# A minibinder for a bacterial HEPN domain protein

The target is a bacterial HEPN domain-containing protein, possibly a single domain of it. Its site is a mostly helical surface that mixes charged, polar and hydrophobic side chains.

Target sequence: MKEDDIRILIQYRMEQADTALADAKFLIDGQRSPQSIVNRSYYAMFYAALALLQCQTKTPSKHTGVISLFDTEFVLKGVFPKELSKNFHKAFELRQKSDYRVMKKISAEQALDTWRKAREFVVALKNHVPP

Starting binder, 63 residues in three helices: NLLRIISYAFYRVRLIRNDDDDDDSEEEIEEILETVDEIIAAADDASDEEWDAFLEFADFALQ

Every structure and binding verdict here comes from prediction, and nothing has been measured. Each round mutates the parent, meaning the best design so far, and only a variant that improves on the parent replaces it.

## The binder's helices and loop

Q: Round 1 makes I16Y/F54E/L62V in binder helices 1 and 3. The parent has no reliable pose on the target, so the old residues' contacts are unknown. Is this a predicted gain, loss or neutral change for binding?

A: A predicted loss. The variant has no reliable pose either, so contacts cannot explain the result, and no single mutation can be blamed.

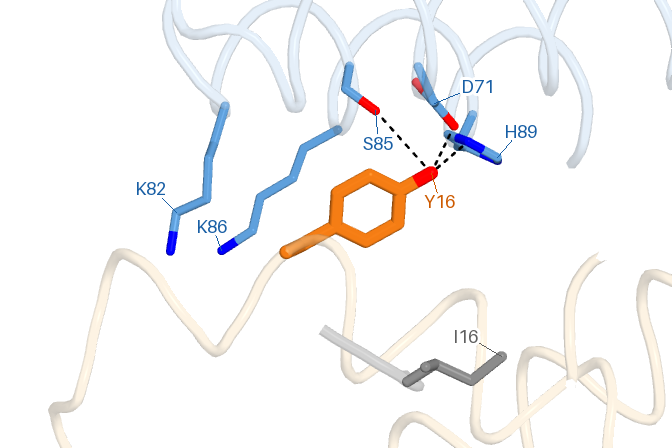
Binder mutation I16Y with target D71, K82, S85, K86 and H89, the parent overlaid on the new pose; old side chains are gray, new ones orange and target residues blue. Dashes in these pictures mark polar contacts in a single prediction; the discussion ignores those that don't recur across predictions.

Q: Round 2 makes D24E, lengthening an acidic side chain in binder helix 2 that has no known partner. Is it predicted to hurt binding?

A: No, predicted binding is essentially unchanged. The placement stays uncertain, and one extra methylene with the same charge may simply alter too little.

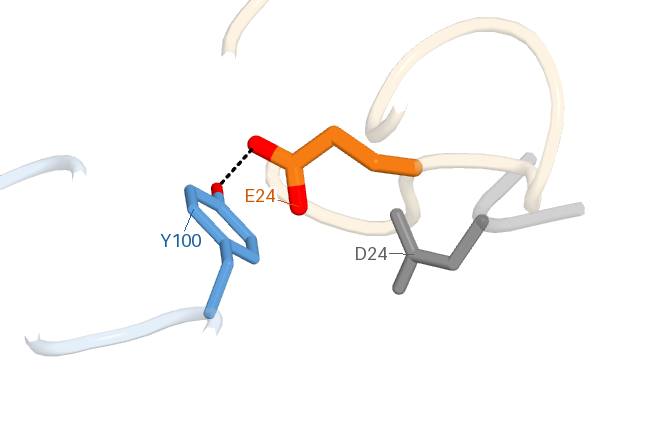
Binder mutation D24E with target Y100.

Q: Round 3 makes A61G in binder helix 3, where the alanine's contacts are unknown. Is modelled binding gained or reduced?

A: Neither; it is about the same in the model, and no clear pose emerges. Glycine usually destabilizes helices, but may cost little so near the chain's end.

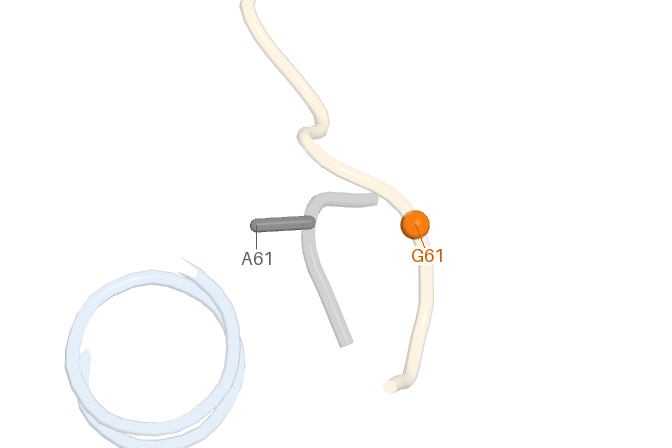
Binder mutation A61G, the parent overlaid on the new pose, with no target residue near enough to draw.

Q: Round 4 makes F60Y, adding a hydroxyl to a ring in binder helix 3 with no established contacts. In which direction does it push predicted binding?

A: Nowhere; the prediction stays about level. With the binder still unplaced, nothing suggests that the hydroxyl finds a partner.

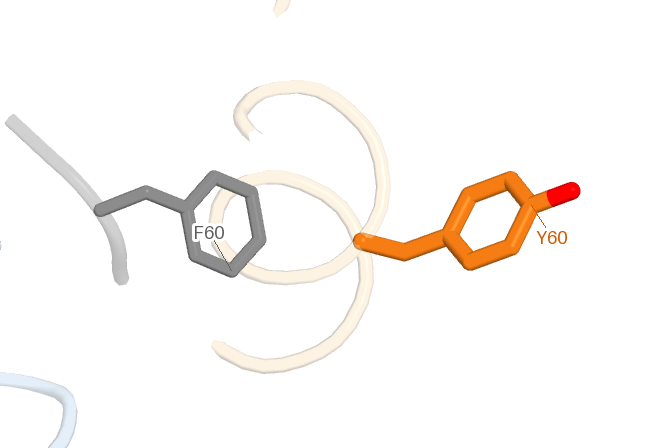
Binder mutation F60Y, the parent overlaid on the new pose, with no target residue in range.

Q: Round 5 makes I16Y alone, replacing an isoleucine of unknown contacts in binder helix 1. Is the computed effect on binding a gain, a loss or neutral?

A: Neutral, as computed. Binder Y16 now rests against target T64, but that contact brings no clear advantage and the mutation is dropped. This suggests that the loss in round 1 involves F54E, L62V or the combination.

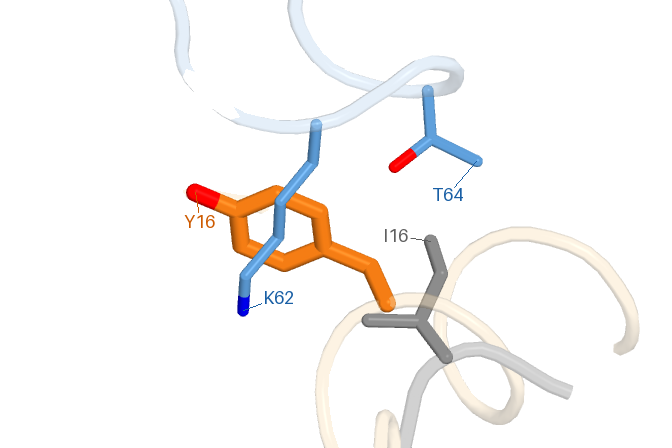
Binder mutation I16Y with target K62 and T64.

Q: Round 6 makes D44G/A46G/D52E in the binder's loop and helix 3, where the parent has no defined contacts. Does this hurt predicted binding?

A: Yes, binding is predicted to suffer. There is no dependable pose to explain why, though two new glycines could loosen the link between helices 2 and 3.

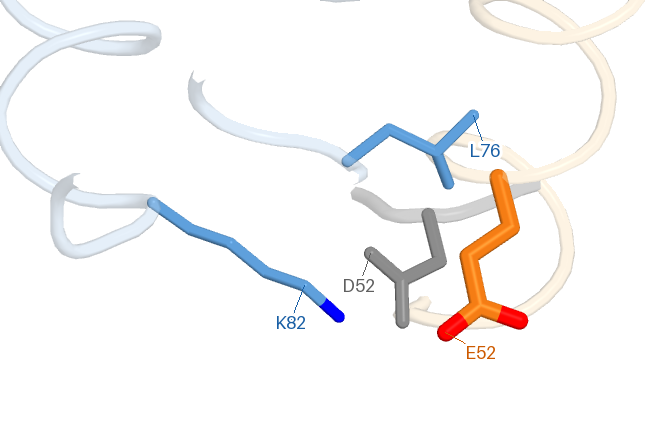
Binder mutation D52E with target L76 and K82.

Q: Round 7 makes D19S/D52S/E56Q, neutralizing three acids of unknown contacts in binder helices 1 and 3. Is expected binding gained or reduced?

A: Reduced, in the prediction, and the pose remains unresolved. Losing negative charge might suit this lysine-rich site poorly, but no contacts confirm that.

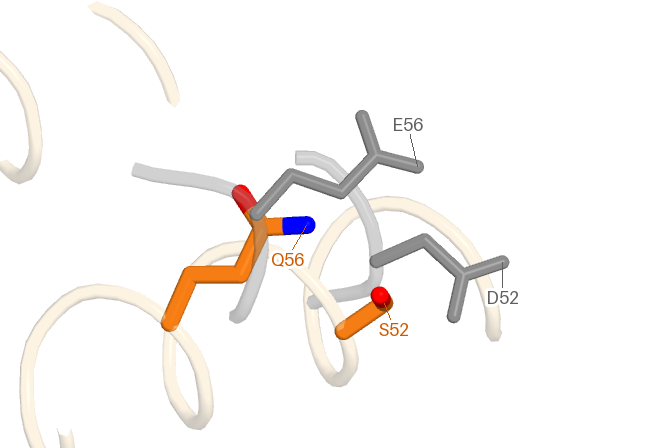
Binder mutations D52S/E56Q, the parent overlaid on the new pose, with no target residue close enough to show.

Q: Round 8 makes V36Q in binder helix 2, trading a valine with no assigned partner for a polar amide. Which way does modelled binding move?

A: It stays put in the model. The binder still lacks a trustworthy placement, so contacts offer no explanation, and the starting design remains the parent.

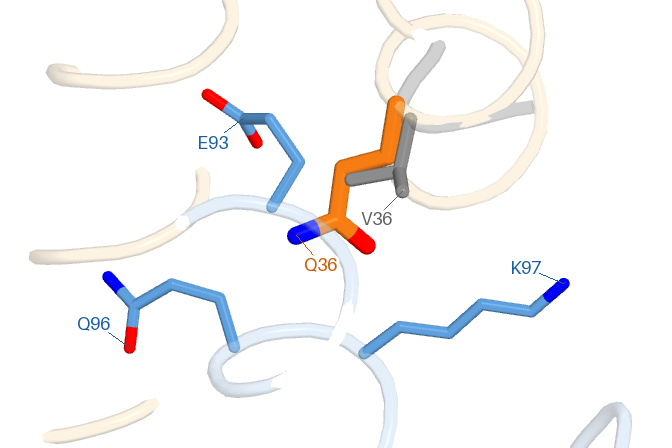
Binder mutation V36Q with target E93, Q96 and K97.

## The faces of helices 2 and 3

Q: Round 9 makes A41V in binder helix 2, where the alanine's contacts are undefined. Should its predicted effect on binding be labelled gain, loss or neutral?

A: A predicted gain, and A41V is carried forward. The binder now takes a definite pose, with its V41 against target H89, K90 and E93. Those residues span one helical turn, and the branched valine probably fills the space between the histidine ring and the carbon stems of the two charged side chains better than alanine can.

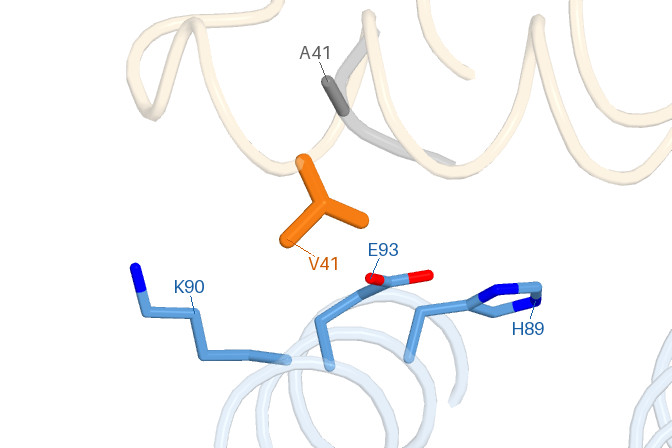
Binder mutation A41V with target H89, K90 and E93, the parent overlaid on the new pose.

Q: Round 10 makes A58E in binder helix 3, where the alanine only grazes target T72. Does it hurt computed binding?

A: No, it is predicted to help greatly, and A58E joins the parent. Binder E58 forms a hydrogen bond to target S68 and lies against both S68 and D71. Nearby, binder L55 trades contact with target V75 for K82. The longer reach and the hydrogen bond seem to outweigh any repulsion from the negative charge on target D71.

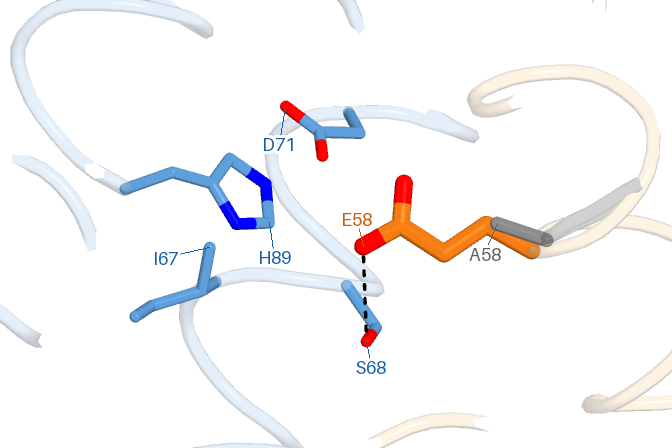
Binder mutation A58E with target I67, S68, D71 and H89.

Q: Round 11 makes E38L/D48E/F54H. Binder E38 forms a salt bridge with target K97 and sits near E93. Binder D48 pairs with target K86, touches K82 and lies near E83, while binder F54 leans on target H89. Is predicted binding gained or reduced?

A: Sharply reduced, by prediction, and the binder no longer has a credible pose. Leucine cannot form a salt bridge, glutamate moves a paired charge outward, and histidine is more polar than phenylalanine. Any of these could contribute, and this round cannot separate them.

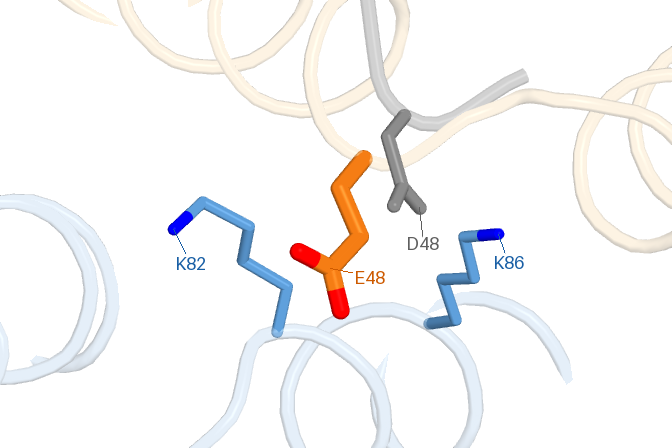
Binder mutation D48E with target K82 and K86.

Q: Round 12 makes D37K/E38Y/E58H. Binder D37 hydrogen-bonds to target H89 near E93, binder E38 pairs with target K97, and binder E58 hydrogen-bonds to target S68. In which direction is modelled binding pushed?

A: Steeply downward in the model. Binder K37 gains a salt bridge to target E93, but binder Y38 holds no lasting contact, and binder H58 touches target S68 and H89 without the hydrogen bond. Elsewhere, some packing shifts, and the salt bridges from binder E30 and D48 to target K62 and K86 disappear. Given round 10, losing E58 is a plausible cause, though it is not isolated here.

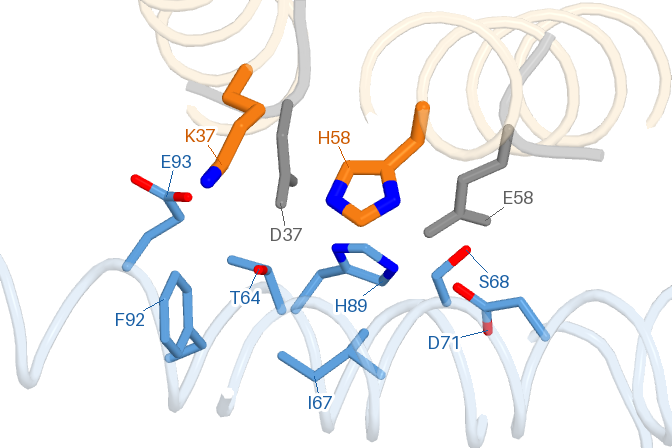
Binder mutations D37K/E58H with target residues including S68, D71, H89 and E93.

## The loop and the length of helix 2

Q: Round 13 makes A46D in the binder's loop, where the alanine lightly brushes target K86. Is the predicted change in binding a gain, a loss or neutral?

A: A large predicted loss, leaving no dependable pose. An acid near a lysine looks attractive, so the parent's contacts do not explain this. Perhaps alanine supports a loop shape that positions the flanking helices, and aspartate disturbs it.

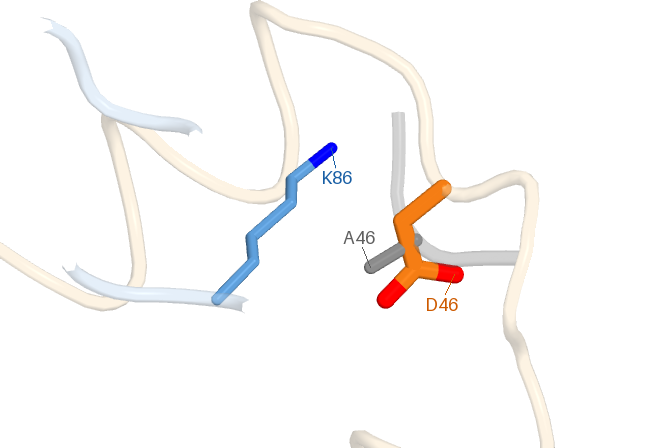
Binder mutation A46D with target K86.

Q: Round 14 makes E38S in binder helix 2, replacing the glutamate that pairs with target K97 and sits close to target E93. Is it expected to hurt binding?

A: No, expected binding is essentially unchanged, and the parent keeps E38. Binder S38 makes only glancing contact with target E93. Losing the salt bridge may be offset by relief from like-charge repulsion. Removing that bridge is therefore unlikely, by itself, to explain rounds 11 and 12.

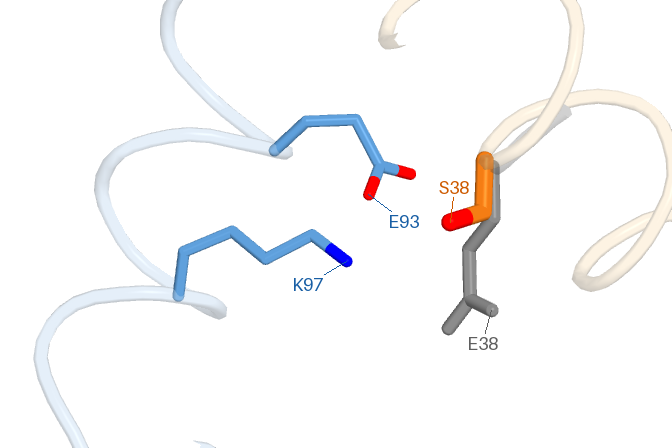
Binder mutation E38S with target E93 and K97.

Q: Round 15 makes A46F, putting an aromatic ring in place of the binder loop alanine that just reaches target K86. Is computed binding gained or reduced?

A: Reduced, as computed, though less severely than with aspartate. Binder F46 presses against target K86, while binder D48 loses its contact with target K82. The ring may nudge the start of helix 3 out of place, which fits the idea that alanine suits this loop's geometry.

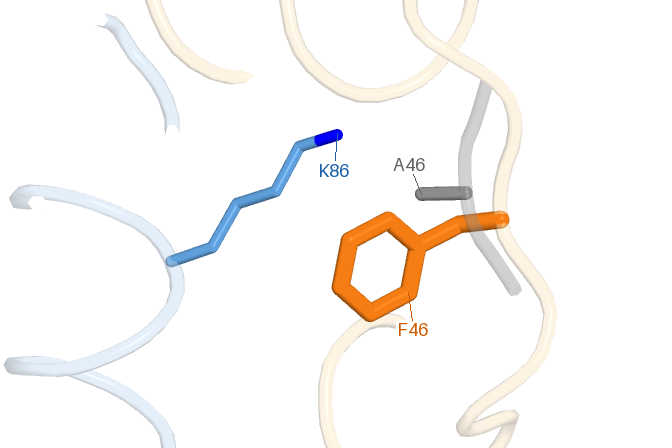
Binder mutation A46F with target K86.

Q: Round 16 makes Y8D/T35E/D37A. Binder Y8 in helix 1 and T35 in helix 2 have no consistent target contact, while binder D37 hydrogen-bonds to target H89 close to the acidic E93. Which way does this push predicted binding?

A: Upward, in the prediction, and all three mutations are kept. Binder D8 and E35 make no lasting contact either, and binder A37 only skims target H89 and E93. Binder E34 gains a hydrogen bond to target T64, and binder E38 settles against target E93. Binder D48 moves away from the like charge of target E83, while binder D44 loses a salt bridge to target K90 and binder L55 leaves target L76. Less repulsion around position 37 may let helix 2 seat better, but no mutation can be credited alone.

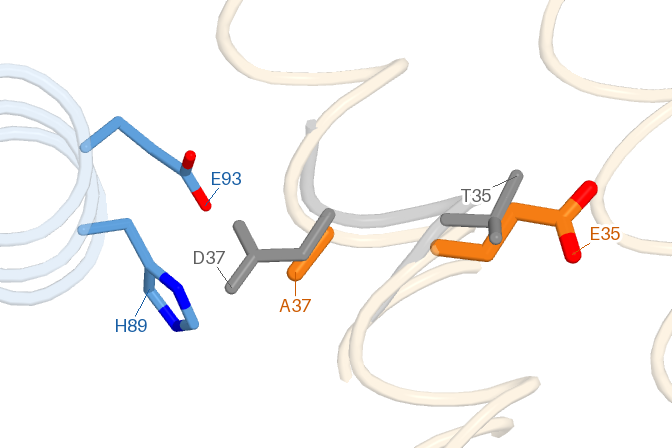
Binder mutations T35E/D37A with target H89 and E93.

## The whole interface

The best design overall is the round 16 variant, which carries Y8D/T35E/D37A/A41V/A58E. It has a well-defined modelled interface and is predicted to bind far better than the start.

Final binder sequence: NLLRIISDAFYRVRLIRNDDDDDDSEEEIEEILEEVAEIIVAADDASDEEWDAFLEFEDFALQ

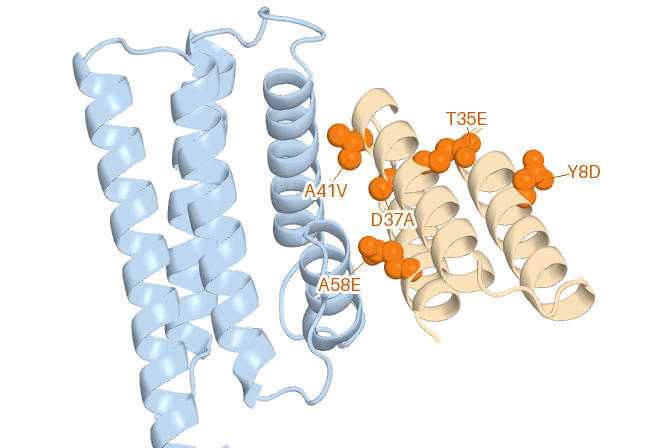
The final complex, with the target pale blue, the binder pale orange and side chains that differ from the start as orange spheres.

The predictions favor a binder that presents helices 2 and 3 to this target. The best-supported choices, each tested alone, are a compact hydrophobic valine at binder position 41, against target H89, K90 and E93, and a glutamate at position 58 that reaches target S68 for a hydrogen bond.

Aromatic and aliphatic side chains on helix 3 supply much of the remaining modelled packing. Binder W51 lies against target K82, S85, K86 and H89 and hydrogen-bonds to S85. Binder F54 meets target H89, binder L55 meets target D71, V75 and K82, and binder L62 meets target S68, L69 and T72. Around them, binder acids E30, D48 and D52 pair with target K62, K86 and K82 respectively, and binder E34 hydrogen-bonds to target T64. None of these positions is mutated alone, so their importance is inferred.

Binder position 38 tolerates serine, and position 37 can give up its hydrogen bond, at least alongside Y8D/T35E. The predictions disfavor aspartate or phenylalanine in place of binder A46 and, less conclusively, combinations that replace F54 or E58 or strip several acids. They also caution against judging a mutation by one new contact, since an added salt bridge or packed ring can come with losses elsewhere on the interface.